# Substitutions in a nanobody against a plant fibronectin type-III domain

The target is a subtilisin-like protease fibronectin type-III domain-containing protein from Magnoliopsida.

Target sequence: MAIPSWENLSSNQGPSSFSFNRTVTNVGDANSSYEVEVVEPKRVSVMVKPITLEFTEMNQKKSYQVVFSKEGVGSLEFSEGHIKWYSGSKYEVRSPIAVIFKS

Starting nanobody, numbered sequentially rather than by an antibody scheme: QVQLVESGGGLVQAEGSLRLSCLVSGDVFRFQYMGWYRQAPGKQREFVARIYWGGYTKYADSVRGRFTISKDNSKKTLYLQMGSLQPEDTAVYYCRLLRNDDYWGQGTQVTVSS

Backbone model:
Amino acid sequence: MAIPSWENLSSNQGPSSFSFNRTVTNVGDANSSYEVEVVEPKRVSVMVKPITLEFTEMNQKKSYQVVFSKEGVGSLEFSEGHIKWYSGSKYEVRSPIAVIFKS
Amino acid sequence: QVQLVESGGGLVQAEGSLRLSCLVSGDVFRFQYMGWYRQAPGKQREFVARIYWGGYTKYADSVRGRFTISKDNSKKTLYLQMGSLQPEDTAVYYCRLLRNDDYWGQGTQVTVSS
Repeated sequence: MAIPSWENLSSNQGPSSFSFNRTVTNVGDANSSYEVEVVEPKRVSVMVKPITLEFTEMNQKKSYQVVFSKEGVGSLEFSEGHIKWYSGSKYEVRSPIAVIFKS
Repeated sequence: QVQLVESGGGLVQAEGSLRLSCLVSGDVFRFQYMGWYRQAPGKQREFVARIYWGGYTKYADSVRGRFTISKDNSKKTLYLQMGSLQPEDTAVYYCRLLRNDDYWGQGTQVTVSS
């Protein structure tokens, strides 16, 4: 999975939300179901759609969207979180999130 | 398909406490997150707290340290424990459930008198 990042060059003038689309390939079991968990960076909300990816074939591709929204105020210039996709206890894929706020 | 029923609002004096509940009904109890939002008269709805399915919680700065969000998966219920309430906390509080779709409760009034 790609590592998403968010950069806000101005807290008062930058966009309030930003989205990424990601395409992933099933390299595990042909039939598998992945669920998402998120740890949000500070002052950012993270929405993932859909919250479940269902695979029926090896090498099948599916896409999901991640929407980042600015939320709250503060002076932090850097904050981290992550998105985790997991399938039972067998597979876990973690995508770090790094957000940089610039004044 | 999914319904959210809030309870626990009311009138309370400043520095008092209330506990809000949000019961989830429907076939599937699974979500990306649930949360509480509030809207005071004449203001836009604002984020208060959210909890992700895996237990990660986040709070608005204005309520951190005073409010606690929690869930009980076996009872399909979201909670908001509100302590050290101030008149500025007066608002209609809404329960939200985000899955692939967005679901909102009807709202419950919280009024904090000075």

All structures and binding effects described here are computed, not measured at the bench.

## The binding loops and the base of CDR3

The first mutant changes binder Arg50 to Val, Tyr52 to Phe and Arg96 to Leu. In CDR2, Arg50 forms salt bridges with target Glu40 and Glu71, while Tyr52 rests against target Val38 and Glu40 and hydrogen-bonds to Glu40 and the Val46 backbone. Arg96, in CDR3, has no persistent partner. This variant is a drop, predicted to bind worse than the starting design. It has no reliable placement on the target. Lost charge pairing may contribute, but the substitutions cannot be separated.

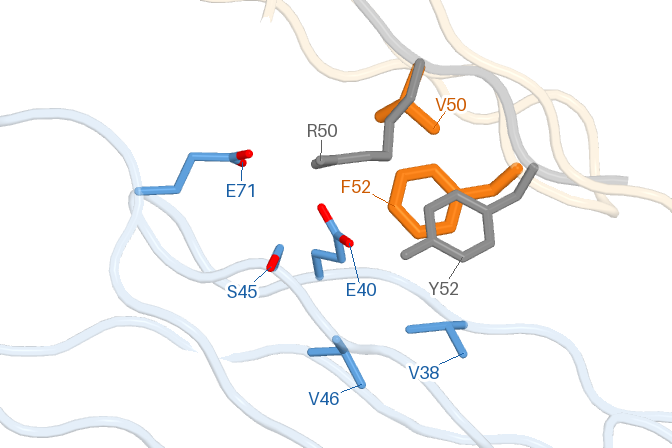
Tyr52 to Phe and Arg50 to Val, overlaid on the earlier pose near target Val38, Glu40 and Glu71, with old side chains gray, new ones orange and target residues blue. Here and below, any dashes link polar atoms that lie close in one sampled model; some don't hold up in repeat predictions, and the text doesn't count them.

Next, binder Arg96, with no lasting target contact, goes to Lys alone. Following this substitution, the target is expected to be bound less well than by the current lead, still the starting design. The binding mode becomes uncertain even though the charge is retained, which the contacts do not explain.

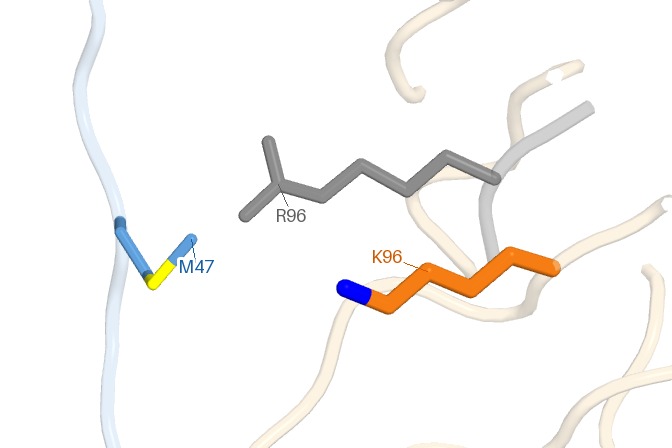
Arg96 to Lys, beside target Met47.

Binder Phe31 to Tyr, Gln32 to Met and Arg50 to Trp come together. In CDR1, Phe31 grazes target Ile51, while Gln32 lies against target Met47, Val48 and Ile51 and hydrogen-bonds to the Val48 backbone. Arg50 pairs with the target glutamates. This binder should bind less avidly than the current lead. No dependable pose emerges, possibly because Met and Trp cannot reproduce those polar interactions.

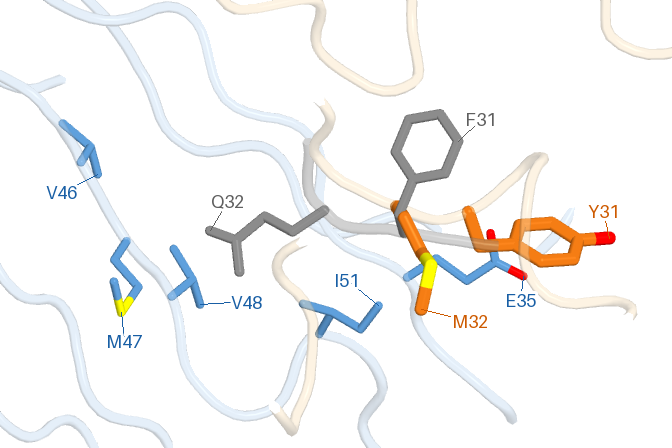
Gln32 to Met and Phe31 to Tyr, overlaid on the earlier pose near target Met47, Val48 and Ile51.

Another mutant takes binder Phe31 to Trp, Arg50 to Leu and Tyr52 to Leu, altering the light touch on target Ile51 and the CDR2 contacts around target Glu40. All told, it is predicted to bind more weakly. Its position on the target is unresolved. Every replacement of Arg50 so far removes a charge facing acidic residues, a plausible but unisolated cause.

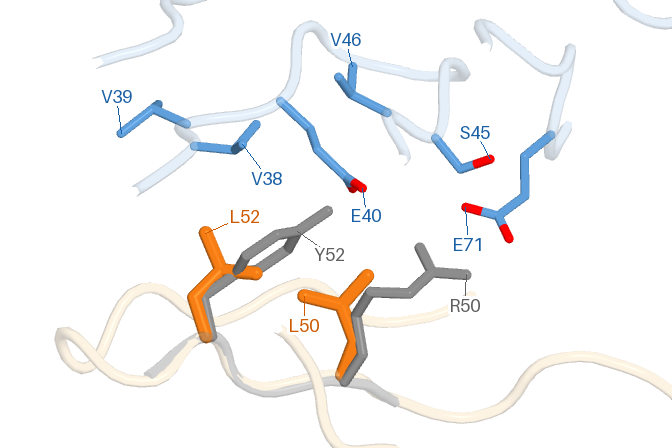
Tyr52 to Leu and Arg50 to Leu, overlaid on the earlier pose near target Val38, Glu40 and Glu71.

Binder Arg96, which lacks a stable partner, now goes to Ser. With this substitution, the mutant likely ranks below the current lead as a binder. Again there is no trustworthy pose. Since neither Lys nor Ser stands in for it, Arg may help organize the binding surface in a way its contacts do not reveal.

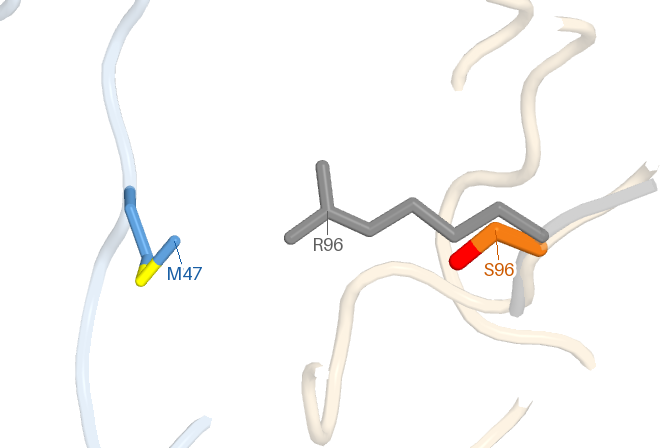
Arg96 to Ser, overlaid on the earlier pose beside target Met47.

## Around target Met47

Binder Leu98, a CDR3 residue lying against target Met47, goes to Trp. The variant is a keeper, predicted to bind better, and becomes the current lead. Trp98 retains Met47 and adds a hydrogen bond to the target Val48 backbone. Binder Gln32 gains a bond to the target Val46 backbone, and binder Tyr33 and Asn100 reach target Met47 and Lys49, respectively, though binder Arg99 leaves target Ile51. The indole probably suits this spot because it offers both a broad nonpolar face and an NH donor.

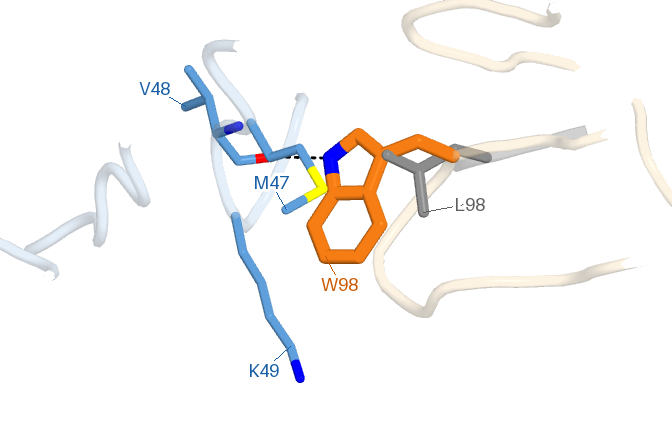
Leu98 to Trp, with target Met47, Val48 and Lys49.

Binder Tyr33, in CDR1 and also against target Met47, goes to Phe. Following this substitution, the target is predicted to be bound far better, and the mutant takes over as the current lead. Phe33 keeps the same contact, so the contacts do not account for so large a gain. Removing the hydroxyl may spare the cost of burying a polar group.

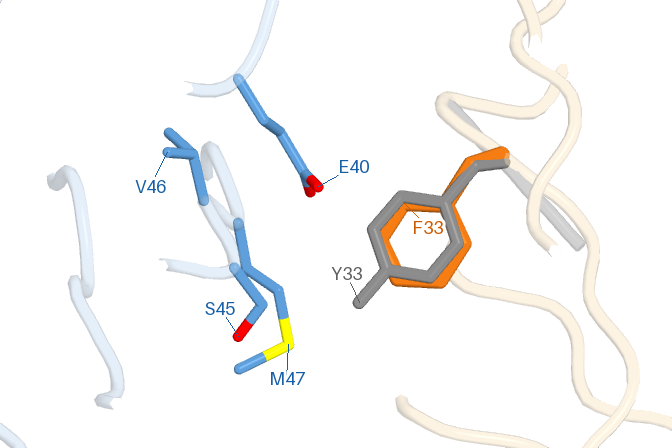
Tyr33 to Phe, with target Glu40, Ser45, Val46 and Met47.

## CDR1 and CDR2 along the target strands

Binder Phe29 to Ser is paired with Tyr56 to Arg. Phe29 has no regular target contact, and Tyr56, in CDR2, only brushes target Val38. This binder should bind more avidly, and both substitutions carry forward. Ser29 remains unengaged, while Arg56 hydrogen-bonds to the target Val38 backbone and rests on Val39. Binder framework residue Tyr37 gains a bond to target Glu71, although binder Arg30 and Gly54 lose target Glu37 and binder Gln32 loses packing on target Val48. A long cationic side chain plausibly suits this acidic stretch, but its share is not isolated.

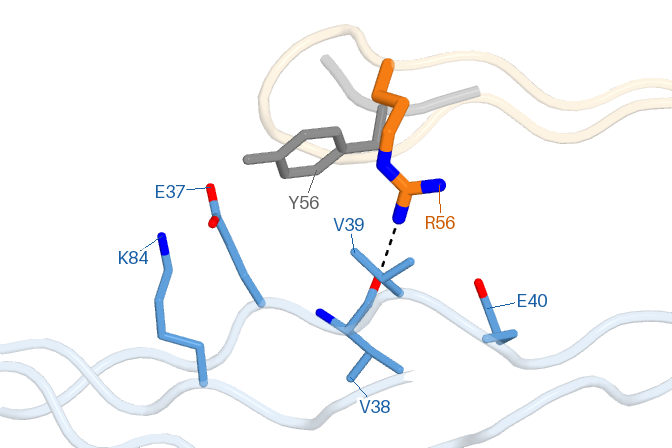
Tyr56 to Arg, with target Glu37, Val38, Val39, Glu40 and Lys84.

Binder Phe31, at the edge of target Ile51, and Phe33, on target Met47, both go to Tyr. All told, this variant is computed to bind more weakly than the current lead. Tyr31 still only skims Ile51, while Tyr33 keeps Met47 and adds a hydrogen bond to target Ser45. Given the earlier single substitution, position 33 is the likelier cause: the new bond may not repay stripping water from the hydroxyl.

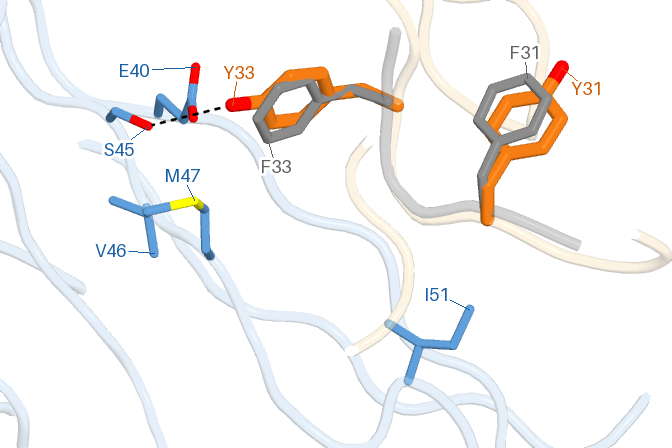
Phe33 to Tyr and Phe31 to Tyr, with target Ser45, Met47 and Ile51.

The next mutant combines binder Phe33 to Ser, Tyr52 to Leu and Arg96 to Asn. Phe33 covers target Met47, Tyr52 contacts and hydrogen-bonds to target Glu40, and Arg96 now lightly touches target Ser45, Met47 and Glu71. With these substitutions, it likely ranks below the current lead as a binder. Ser33 scarcely reaches Met47, Leu52 touches Glu40 without the bond, and Asn96 is disengaged. Binder Gln32 and Arg50 pick up Met47, but the smaller side chains together probably leave a looser fit.

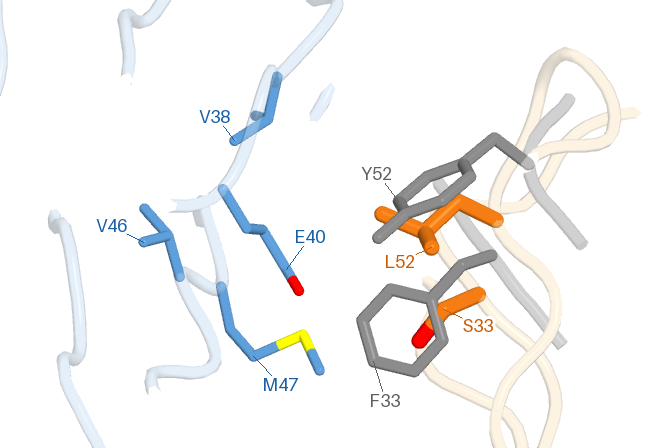
Tyr52 to Leu and Phe33 to Ser, with target Val38, Glu40, Val46 and Met47.

Binder Arg30 to Phe, Tyr52 to Phe and Trp98 to Leu follow. Arg30, in CDR1, forms a salt bridge with target Glu35, touches Ile51 and hydrogen-bonds to Tyr86 and the Val36 backbone. Tyr52 bonds to target Glu40, and Trp98 engages target Met47 and Val48. The prediction is no real gain or loss in binding, and the current lead stays. Phe30 lies across target Glu35, Ile51 and Thr52, Phe52 keeps Glu40 without the bond, and Leu98 keeps only Met47. New packing may offset the lost polar contacts, so none of these substitutions is shown to be neutral alone.

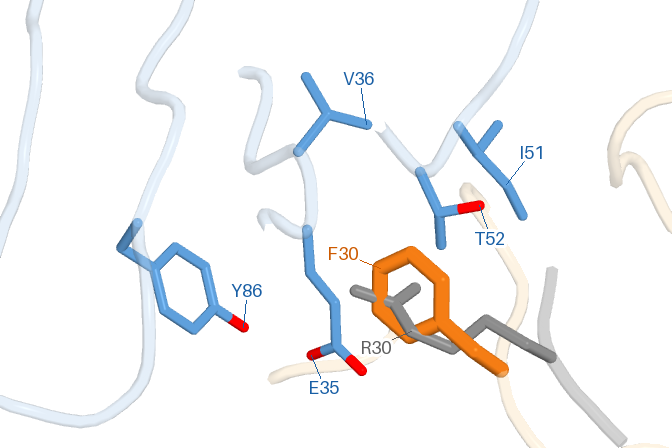
Arg30 to Phe, with target Glu35, Val36, Ile51, Thr52 and Tyr86.

Binder Phe31 to Tyr is now combined with Gly54 to Arg and Lys58 to Tyr, both in CDR2. Phe31 grazes target Ile51, Gly54 has no steady partner, and Lys58 hydrogen-bonds to the target Pro41 backbone. Following these substitutions, the target is expected to be bound better, and all three enter the current lead. Tyr31 remains peripheral. Arg54 lies against target Glu37 and Tyr86, forming a salt bridge with Glu37, and Tyr58 rests on target Glu40 and bonds to its backbone. Binder Arg56 loses its bond to target Val38. The broader CDR2 contact may underlie the gain.

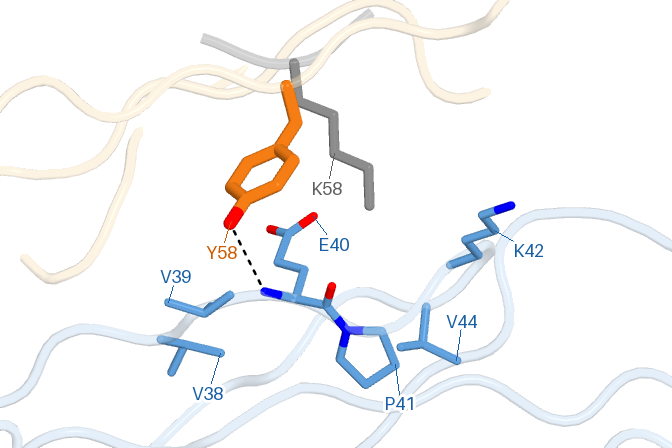
Lys58 to Tyr, with target Val39, Glu40 and Pro41.

## Facing target Glu37

Binder Arg54, which touches target Tyr86 and pairs with Glu37, goes to Asn. This binder should bind about as avidly as the current lead, which is retained. Asn54 only brushes Glu37, and binder Arg56 also loses a salt bridge to that residue. These charge pairs apparently contribute little on balance.

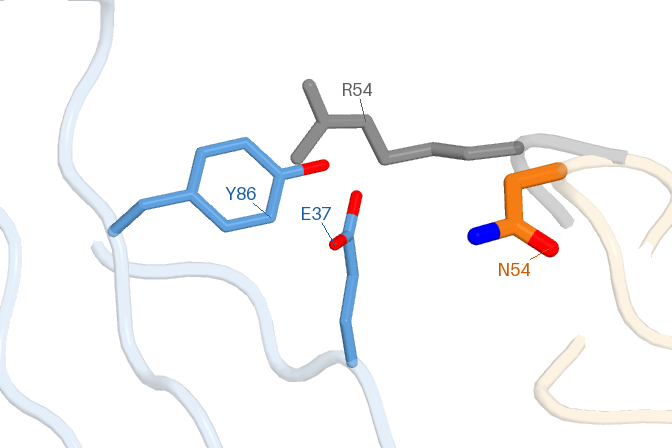
Arg54 to Asn, with target Glu37 and Tyr86.

The same binder Arg54, salt-bridged to target Glu37, goes instead to Phe. All told, this variant is predicted to bind much the same and is not adopted. Phe54 leans on Glu37 without charge pairing. With Arg, Asn and Phe comparable, the preceding gain may owe more to Tyr58, or simply to replacing a flexible Gly.

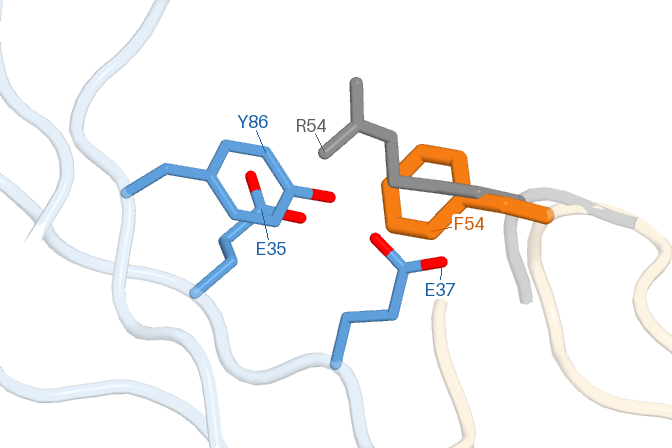
Arg54 to Phe, with target Glu35, Glu37 and Tyr86.

## Contacts with target Ile51, Met47 and Glu40

Binder Tyr31 to Glu, Phe33 to Leu and Arg99 to Pro are tested together. Tyr31 skims target Ile51, Phe33 covers target Met47, and Arg99, in CDR3, rests on Ile51. With these substitutions, the mutant likely ranks far below the current lead as a binder. The pose moves: Glu31 meets target Pro50 and Ile51, Leu33 keeps Met47, and Pro99 hardly reaches Met47. Binder Arg30 loses packing on target Glu35 and its bond to Tyr86. Proline may distort CDR3, though the other substitutions could also contribute.

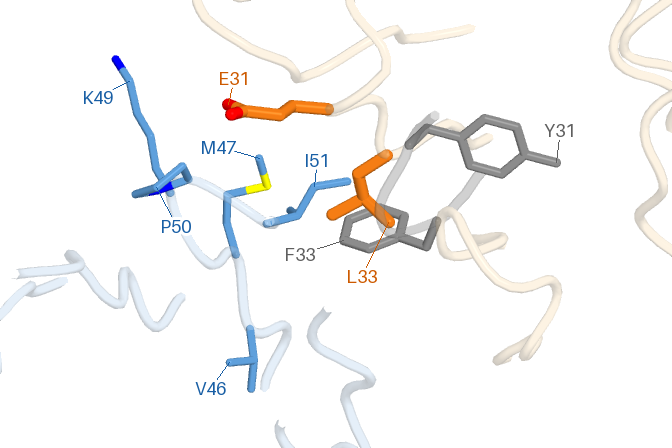
Tyr31 to Glu and Phe33 to Leu, with target Met47, Pro50 and Ile51.

Binder Tyr31 goes to Leu, Tyr52 to Arg and Tyr58 to Phe. Tyr31 sits at the fringe of target Ile51, Tyr52 touches target Val38, and both Tyr52 and Tyr58 contact and hydrogen-bond to target Glu40. This variant is a drop, predicted to bind far worse. No reliable pose is found. Arg52 may crowd an already cationic loop, and Phe58 cannot supply a hydroxyl bond, but neither effect is isolated.

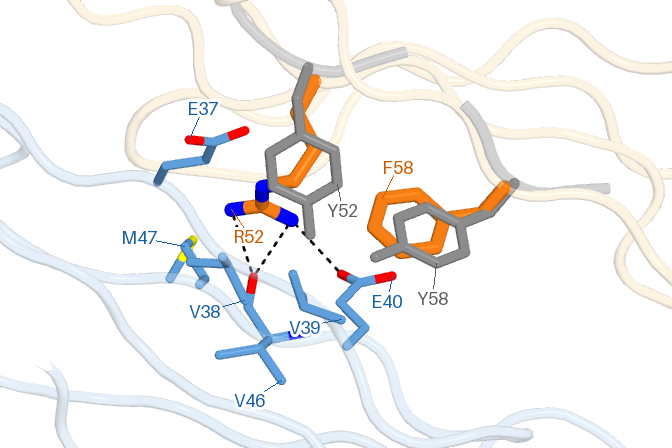
Tyr52 to Arg and Tyr58 to Phe, overlaid on the earlier pose near target Glu37, Val38 and Glu40.

## What the target wants

The best design carries Phe29 to Ser, Phe31 to Tyr, Tyr33 to Phe, Gly54 to Arg, Tyr56 to Arg, Lys58 to Tyr and Leu98 to Trp. It is predicted to bind far better than the start, with a confidently modelled interface.

Final sequence: QVQLVESGGGLVQAEGSLRLSCLVSGDVSRYQFMGWYRQAPGKQREFVARIYWRGRTYYADSVRGRFTISKDNSKKTLYLQMGSLQPEDTAVYYCRLWRNDDYWGQGTQVTVSS

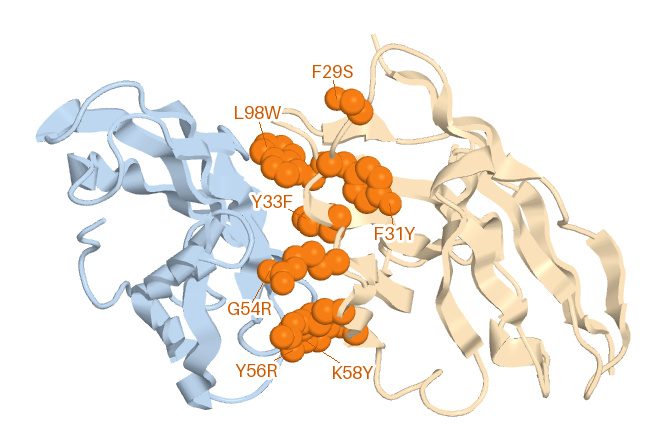
The final complex, with the target pale blue, the binder pale orange and side chains that differ from the start as orange spheres.

The predictions most clearly favor aromatic cover for target Met47: binder Phe33, without a hydroxyl, and Trp98, which also bonds to the target Val48 backbone. Binder Gln32 and Asn100 add polar contacts with the backbone nearby.

On the acidic side, they favor keeping binder Arg50 against target Glu40 and Glu71, with binder Tyr52 and Tyr58 on Glu40, although these were changed only in combinations. Binder Arg96, which pairs with target Glu71 in the final model, is favored over even Lys. Binder Arg56 reaches target Glu37 and Val39, despite sitting near the like charge of Lys84, and binder Arg30 pairs with target Glu35. Binder position 54 accepts charged, polar or aromatic side chains.

The predictions argue against Tyr at binder position 33 and against replacing Arg96. Less directly, they disfavor small side chains at 33, hydrophobic ones at 50, Leu or Arg at 52, and Pro at 99.